# Side-chain swaps in a nanobody against ribonuclease P protein

The target was the ribonuclease P protein component from unclassified Enterobacteriaceae.

Target sequence: MFSFNLTKNKRLITSDFNLIFKKSNKLNNLYFTILNKKNKIQYSRIGIIISKKIVRKIYIRNRFKRIIREYFRLNQYYFLNRDYIIILNNKNVLKINTFYFKRYLKNIWSSFKKKI

Starting nanobody, numbered sequentially rather than by an antibody scheme: QVQLQESGGGLVQAGGSLRLSCAASGSIGILVMAGWYRQAPGKEREQVAGILGYGHTEYADSVKGRFTISRDNDTVYLQMNSLKPEDTAVYYCAALDVEDVEDEDADTYWGQGTQVTVSS

Predicted structure:
Amino acid sequence: MFSFNLTKNKRLITSDFNLIFKKSNKLNNLYFTILNKKNKIQYSRIGIIISKKIVRKIYIRNRFKRIIREYFRLNQYYFLNRDYIIILNNKNVLKINTFYFKRYLKNIWSSFKKKI
Amino acid sequence: QVQLQESGGGLVQAGGSLRLSCAASGSIGILVMAGWYRQAPGKEREQVAGILGYGHTEYADSVKGRFTISRDNDTVYLQMNSLKPEDTAVYYCAALDVEDVEDEDADTYWGQGTQVTVSS
């Protein structure tokens, strides 16, 4: 049974962030960095970090957060069960439209898709 | 608020070594990443080294193999070996800090800079 709701328990808290920053796997693409760590639960969790210095306008940061969370919400059961932190700290992200933003977002998670 | 204070700069002969330190203080949340930047007279500030979390490092091509960035909790280091006159610059520490992870926004902080001068 699929649930596409992003409940509060699927968001990382401060202690989770600290654990991931101490030891994790890292992947990059042109715009995104993903940190990830195996967890011991039956679902994936997400944290997002956006640099205010890079994306200065709050409405743009809020739009990026929405796109990232929506992508995770709709695809979370296709990914390996891990804790993920998505980091946006590359000013060039402001030079691309939503179509390319979503393509790079899909790309950064592509290595974590479950095999059927 | 996070305050960053660099130390360890100075005058050194070419081929010598220096170790820079950057101590973070104040209302620190989670230091997501930190880096060392430098600015020579008449040039733009450039990133020299960066560290994400505790284990993922990156370096400018001009310093690879000579410089090492490291971190111990809230202190960030730059070990500079085999120094060249071209390394002469003001070196700045910068850090990205997340005070509240639920906000998902991070702030960038800069130190005041420390002068490194490499004589031939």
């Amino acid at each position: 049974m699929f649930s596409f709701n992003l409940t509060k328990n699927k968001r990382l808290i401060t202690s989770d962030f600290n654990l991931i920053f101490k030891k994790s796997n890292k992947l990059n693409n042109l715009y995104f960095t993903i940190l990830n760590k195996k967890n011991k639960i039956q679902y994936s969790r997400i944290g997002i970090i956006i640099s205010k210095k890079i994306v200065r306008k709050i409405y743009i940061r809020n739009r990026f957060k929405r796109i990232i969370r929506e992508y995770f919400r709709l695809n979370q059961y296709y990914f390996l069960n891990r804790d993920y932190i998505i980091i946006l700290n590359n000013k060039n992200v402001l030079k691309i439209n939503t179509f390319y933003f979503k393509r790079y977002l899909k790309n950064i998670w592509s290595s974590f898709k479950k095999k059927i | 608020q996070v305050q960053l204070q660099e130390s360890g700069g100075g005058l050194v002969q070419a081929g010598g070594s220096l170790r820079l330190s950057c101590a973070a203080s104040g209302s620190i949340g989670i230091l997501v990443m930190a880096g060392w930047y430098r600015q020579a007279p008449g040039k733009e500030r450039e990133q020299v080294a960066g560290i994400l979390g505790y284990g993922h490092t990156e370096y400018a091509d001009s310093v690879k193999g000579r410089f090492t960035i490291s971190r111990d909790n809230d202190t960030v280091y730059l070990q500079m070996n085999s120094l060249k006159p071209e390394d002469t610059a003001v070196y700045y520490c910068a850090a990205l800090d997340v005070e509240d992870v639920e906000d998902e926004d991070a702030d960038t902080y800069w130190g005041q800079g420390t002068q490194v001068t490499v004589s031939s």

All structures and binding outcomes here were predicted by computation, and none was measured in an assay.

## Round 1: V98L and D103T

In the binder's CDR3, V98 lay against target I49, and D103 made a backbone hydrogen bond to target K65. Carrying V98L and D103T, the binder formed a stronger predicted interaction and became the parent, the design on which further swaps were made.

L98 reached target F17 as well as I49, perhaps filling that hydrophobic patch better, while T103 kept the backbone bond. Target K52 switched its salt bridge from binder D107 to E99. Neither swap was tested alone.

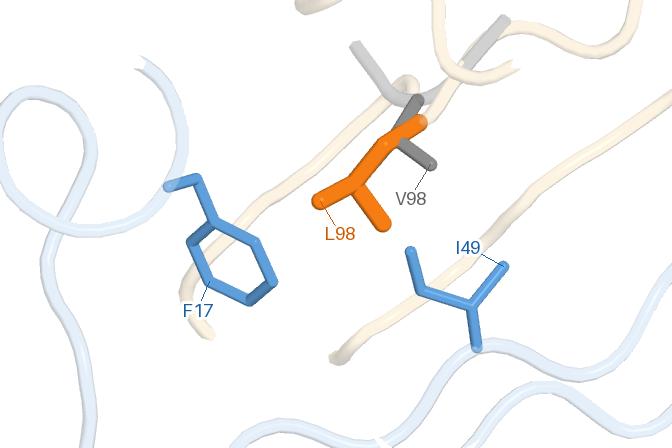
V98L beside target F17 and I49, with the old side chain gray, the new one orange and target residues blue. In every panel, a dashed line is a polar contact in that particular model; only those that persist from model to model count as bonds in the text.

## Round 2: G53I and L98P

G53 in CDR2 grazed target F21, and L98 contacted F17 and I49. Together, G53I and L98P were a large loss for predicted binding.

No reliable pose emerged. Isoleucine may have crowded a tight spot, or proline may have distorted CDR3.

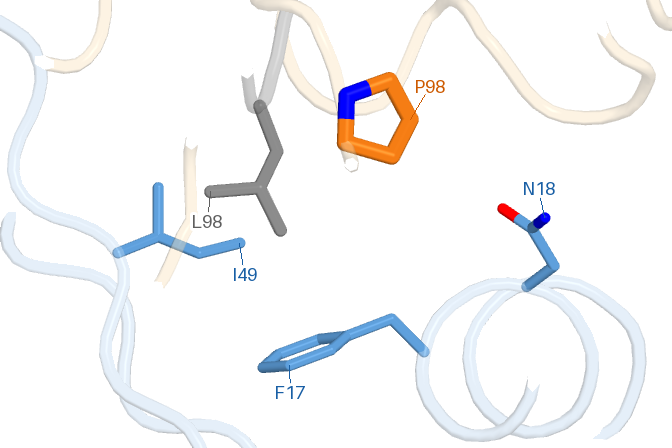
L98P with target F17, N18 and I49.

## Round 3: Y54K

Y54 in CDR2 shared a backbone hydrogen bond with target F21 and rested on K22. With Y54K, predicted affinity fell sharply.

Both contacts survived, so they did not explain the drop. A positive charge beside target K22 was plausibly less welcome than an aromatic ring.

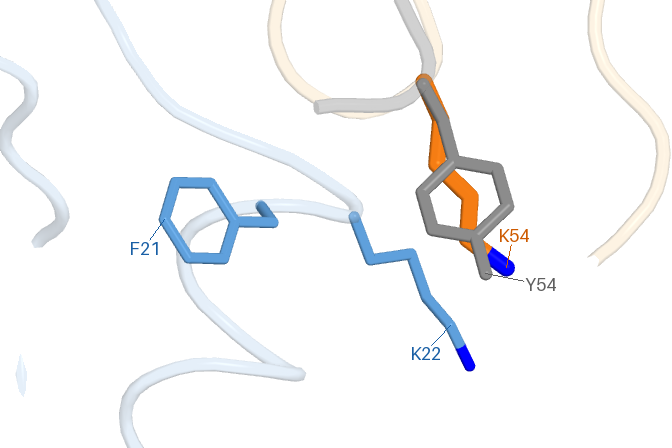
Y54K with target F21 and K22.

## Round 4: H56E and T108Q

H56 in CDR2 hydrogen-bonded to the target's S24 backbone and leaned on K26. T108 in CDR3 bonded to target S51 and K53. Carrying H56E and T108Q, the binder was predicted to interact far more weakly than the parent.

The bonds to S24 and S51 disappeared, as did binder L52's contact with target I87. Both new side chains may have been poorly shaped for those short-range bonds.

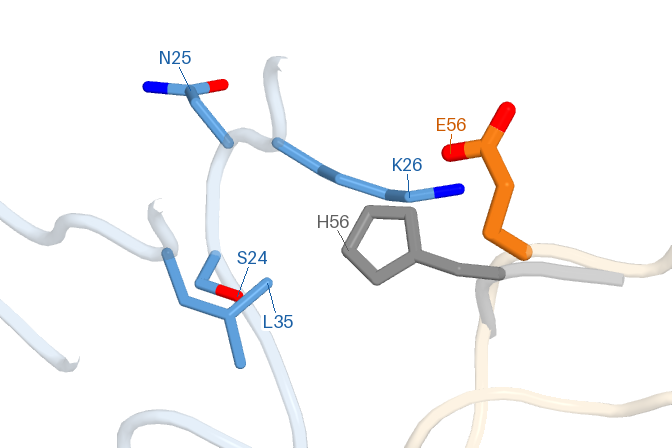
H56E with target S24, N25, K26 and L35.

## Round 5: L52M and A106R

L52 in CDR2 nestled against target K26, L35 and I87, while A106 in CDR3 paired backbones with target K52. L52M with A106R was a heavy loss for modelled binding.

The variant could not be placed with confidence. Arginine near target K52 and K53 may have been repelled, though methionine could also have fitted badly.

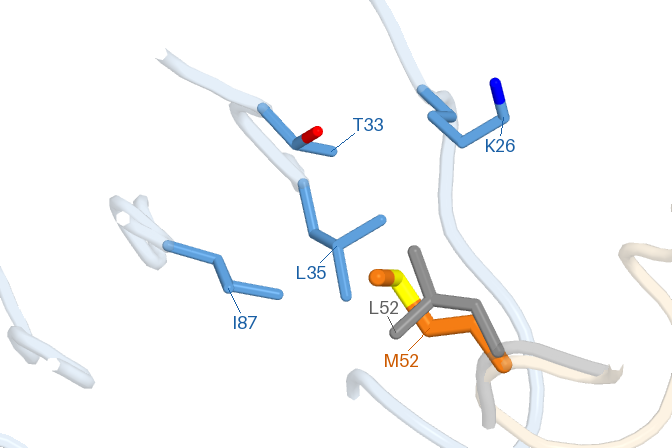
L52M laid onto the parent's pose, with target K26, T33, L35 and I87.

## Round 6: D97Y and T108D

In CDR3, D97 had no lasting target contact, and T108 engaged target S51 and K53. With D97Y and T108D, predicted affinity rose, and this variant became the parent.

Y97 also made no lasting contact. D108 kept the S51 bond and still lay against K53, but lost its backbone bond to that lysine. The contacts offered no clear explanation, although an acid beside lysines may have helped.

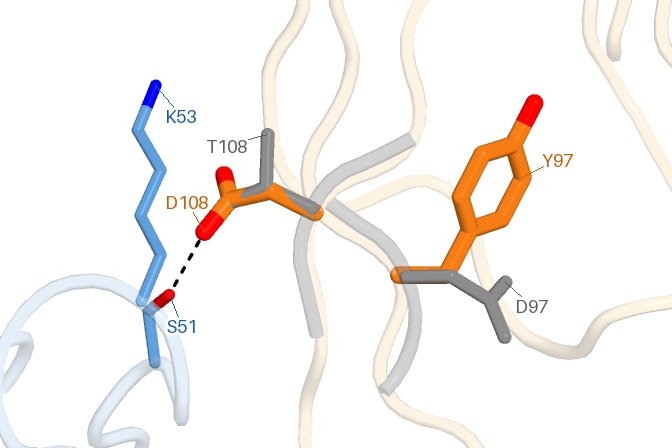
T108D and D97Y with target S51 and K53.

## Round 7: I30D and L52T

I30 in CDR1 sat against target T14, F17 and F21, and L52 against K26, L35 and I87. Carrying I30D and L52T, the binder had a far weaker predicted interaction than the parent.

No dependable pose was found. Both swaps put polar groups on largely hydrophobic surfaces, where shedding water was probably costly.

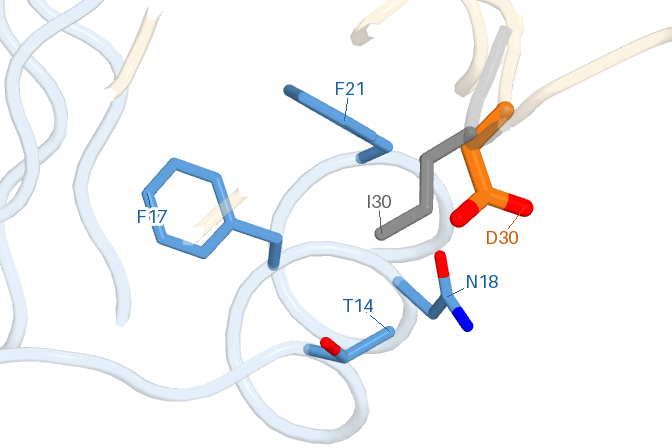
I30D with target T14, F17, N18 and F21.

## Round 8: L96F

L96 in CDR3 touched target S51. L96F was a large loss for predicted binding.

The ring reached target I49 as well, but binder E104 lost its backbone bond to K65. The extra bulk may have pushed the loop out of place.

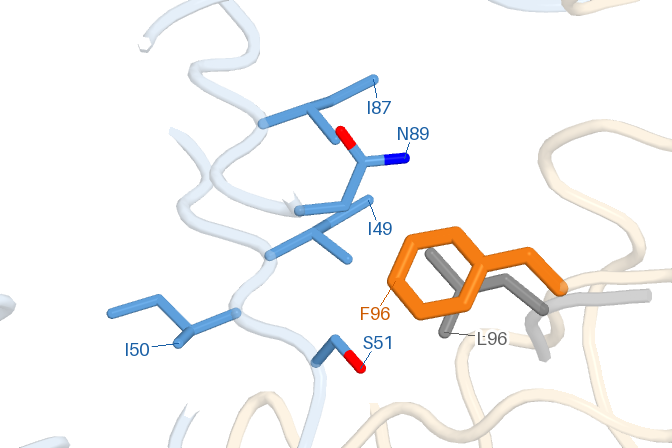
L96F with target I49, I50, S51, I87 and N89.

## Round 9: I30H and E104Y

I30 covered the target's F17 and F21 patch. E104 in CDR3 formed a salt bridge with target R69 and hydrogen bonds with I48 and K65. With I30H and E104Y, computed affinity fell steeply.

The pose became uncertain. Tyrosine could not supply the salt bridge, and histidine was more polar than isoleucine, so either could have been responsible.

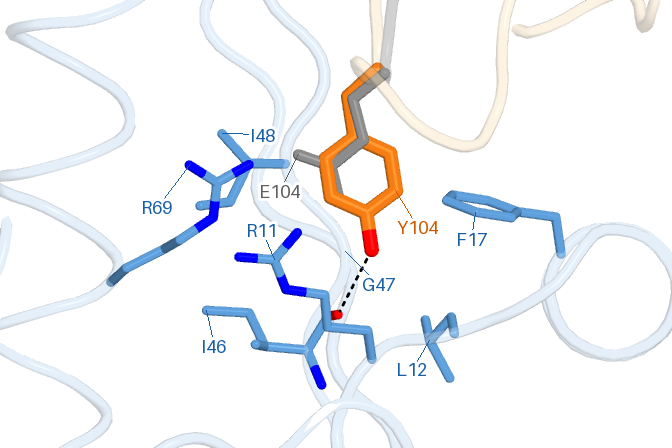
E104Y with target R11, L12, F17, I46, G47, I48 and R69.

## Round 10: M33K

M33 in CDR1 rested on target I87. Carrying M33K, the binder formed a stronger predicted interaction, and the swap passed into the parent.

K33 only brushed target N89. Elsewhere, target K53 gained a salt bridge from binder D107 and a backbone bond from D108, suggesting an indirect benefit through CDR3.

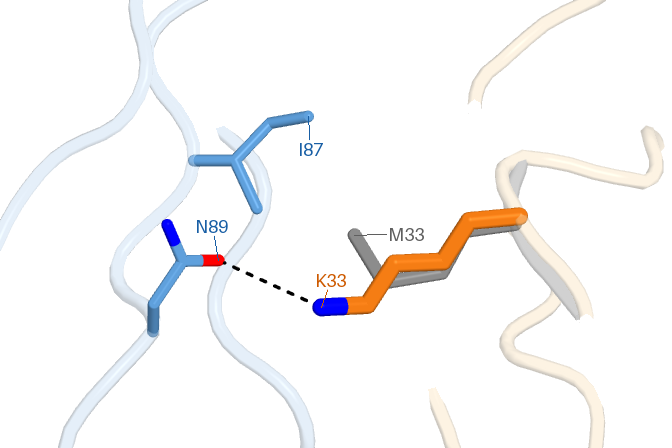
M33K with target I87 and N89.

## Round 11: V101L and A106G

In CDR3, V101 contacted target I13, T14 and F17, and A106 paired backbones with K52. V101L with A106G was a loss for predicted binding.

Both positions kept their contacts, and backbone bonds appeared from L101 to target R11 and from G106 to I50. Binder E104 gained a salt bridge to R11 but lost its K65 bond. Despite the added contacts, glycine may have left the loop too flexible.

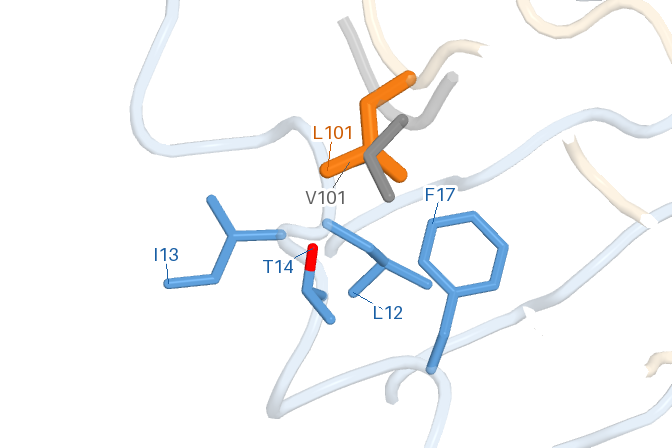
V101L with target L12, I13, T14 and F17.

## Round 12: L52G and L96F

L52 lay on target K26 and L35, and L96 on S51. With L52G and L96F, predicted affinity dropped sharply.

G52 lost contact, and binder Y54 moved from target K22 onto K26 and L35, apparently filling the gap. F96 again reached target I49, which binder V32 no longer touched. L96F had already fared badly alone, so glycine's share was unclear.

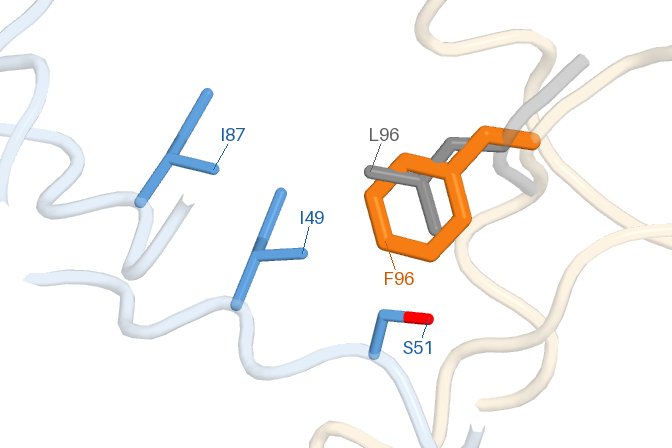
L96F with target I49, S51 and I87.

## Round 13: K33R and G55E

K33 just reached target N89, and G55 in CDR2 had no stable contact. Carrying K33R and G55E, the binder was predicted to interact more strongly and became the parent.

R33 hydrogen-bonded to N89, while E55 lay along target K23 and bonded to the S24 backbone. Arginine's reach and an acid in a lysine-rich stretch could each have contributed.

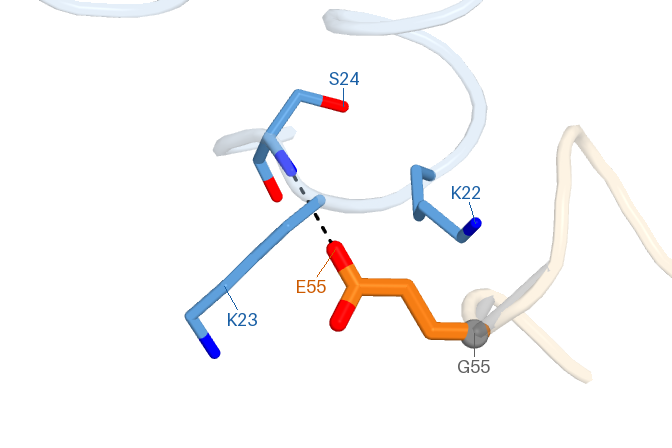
G55E with target K22, K23 and S24.

## Round 14: I30F and L98S

I30 touched target T14, F17 and F21, and L98 touched F17. I30F with L98S was a loss for modelled binding.

F30 kept the aromatic contacts but left T14, and S98 disengaged. Binder E102 and E104 also lost hydrogen bonds, though E104 found another to target I50. Serine was probably too small and polar to cover F17.

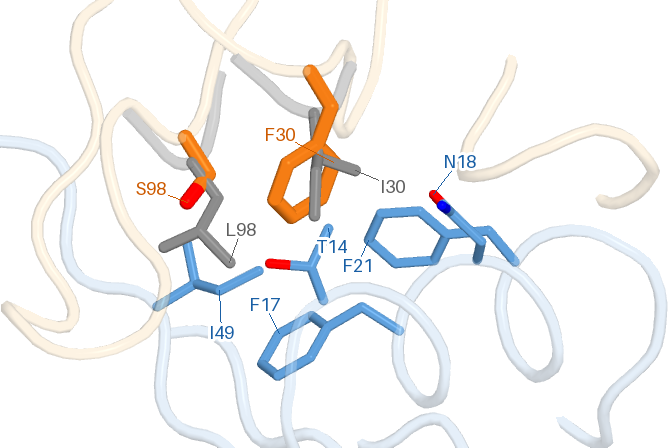
I30F and L98S with target T14, F17, N18, F21 and I49.

## Round 15: R33T and H56K

R33 bonded to target N89, while H56 engaged S24 and K26. With R33T and H56K, predicted affinity fell.

The threonine seemed too short to reach N89. K56 retained the old contacts and added target L35, but neighbouring binder E55 let go of K23 and S24.

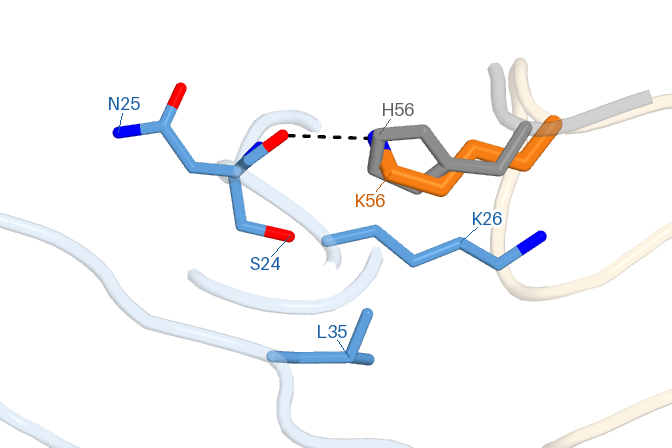
H56K with target S24, N25, K26 and L35.

## Round 16: R33S and E55G

R33 held target N89, and E55 held K23 and S24. Carrying R33S and E55G, the binder had a weaker predicted interaction than the parent.

Neither short replacement stayed in touch with the target, which likely outweighed binder L52 regaining target I87.

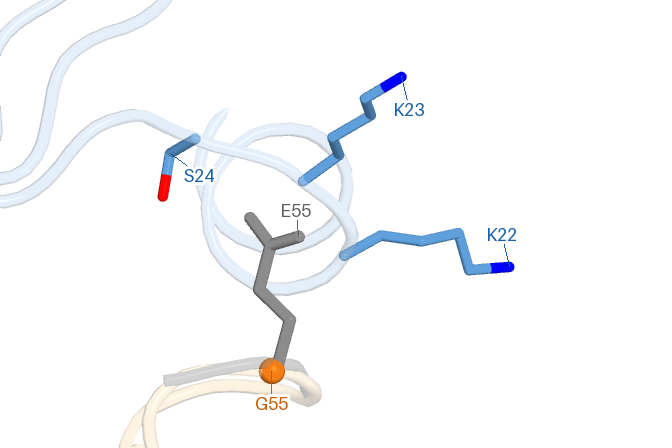
E55G with target K22, K23 and S24.

## Round 17: V32L and T103S

V32 in CDR1 contacted target F21 and I49, and T103 made a backbone bond to K65. V32L with T103S was a loss for predicted binding.

Those contacts persisted and binder L98 regained target I49, but binder I30 slipped off F17. The larger leucine may have displaced it.

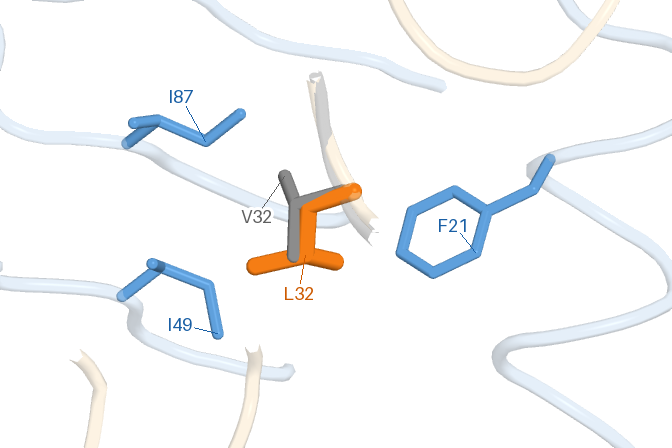
V32L with target F21, I49 and I87.

## Round 18: L96V and D107L

In CDR3, L96 touched target S51, while D107 lay on K52 and formed a salt bridge with K53. With L96V and D107L, computed affinity declined.

V96 and L107 still touched S51 and K52, respectively, but the K53 salt bridge vanished. Binder E99 and A106 lost their bonds to K52, and R33 its bond to N89. New backbone contacts from D108 apparently could not offset removing an acid beside these lysines.

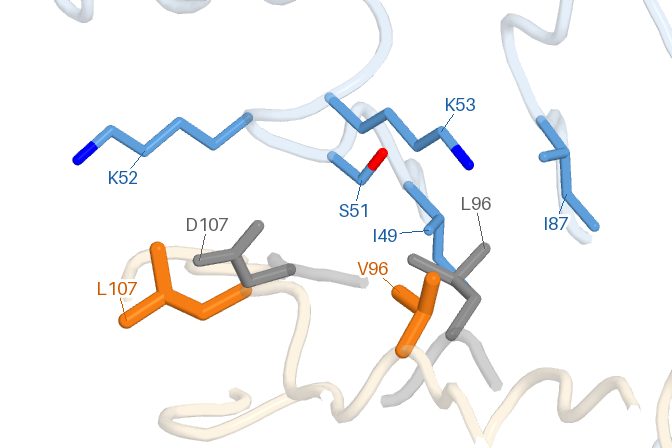
D107L and L96V with target I49, S51, K52, K53 and I87.

## The resulting design

The best design came from round 13 and carried M33R, G55E, D97Y, V98L, D103T and T108D. It was predicted to bind far better than the start, with a confidently modelled interface.

Final sequence: QVQLQESGGGLVQAGGSLRLSCAASGSIGILVRAGWYRQAPGKEREQVAGILGYEHTEYADSVKGRFTISRDNDTVYLQMNSLKPEDTAVYYCAALYLEDVETEDADDYWGQGTQVTVSS

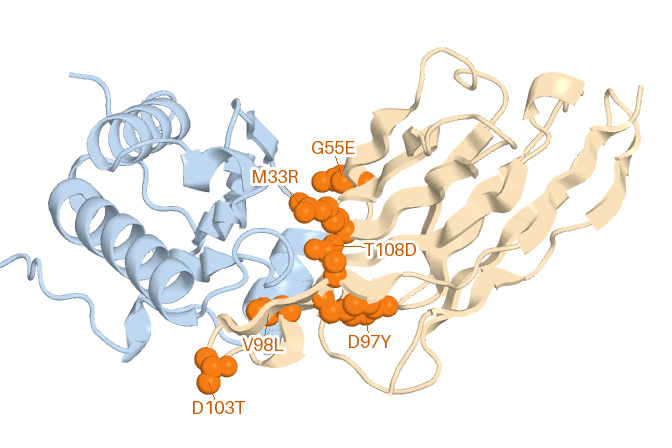
The final complex, with the target pale blue, the binder pale orange and side chains changed from the start as orange spheres.

## What this target wants

The predictions favored aliphatic side chains on the target's hydrophobic surfaces: binder I30, V32, L98 and V101 around target F17, F21 and I49, and L52 against L35 and K26. They also favored leucine at 96 and tyrosine at 54.

Around these, the preferred designs matched basic target residues with acids: binder E104 with R69, E99 with K52, D107 and D108 with K53, and E55 with K23. Binder H56 and R33 supplied hydrogen bonds to target S24 and N89.

The clearest swaps to avoid were Y54K and L96F, each a large predicted loss on its own. Paired swaps argued more tentatively against polar residues on the hydrophobic patches, short side chains at 33, positive charge at 56 or 106, and removing the acids at 55, 104 or 107. Added contacts alone did not ensure better predicted binding.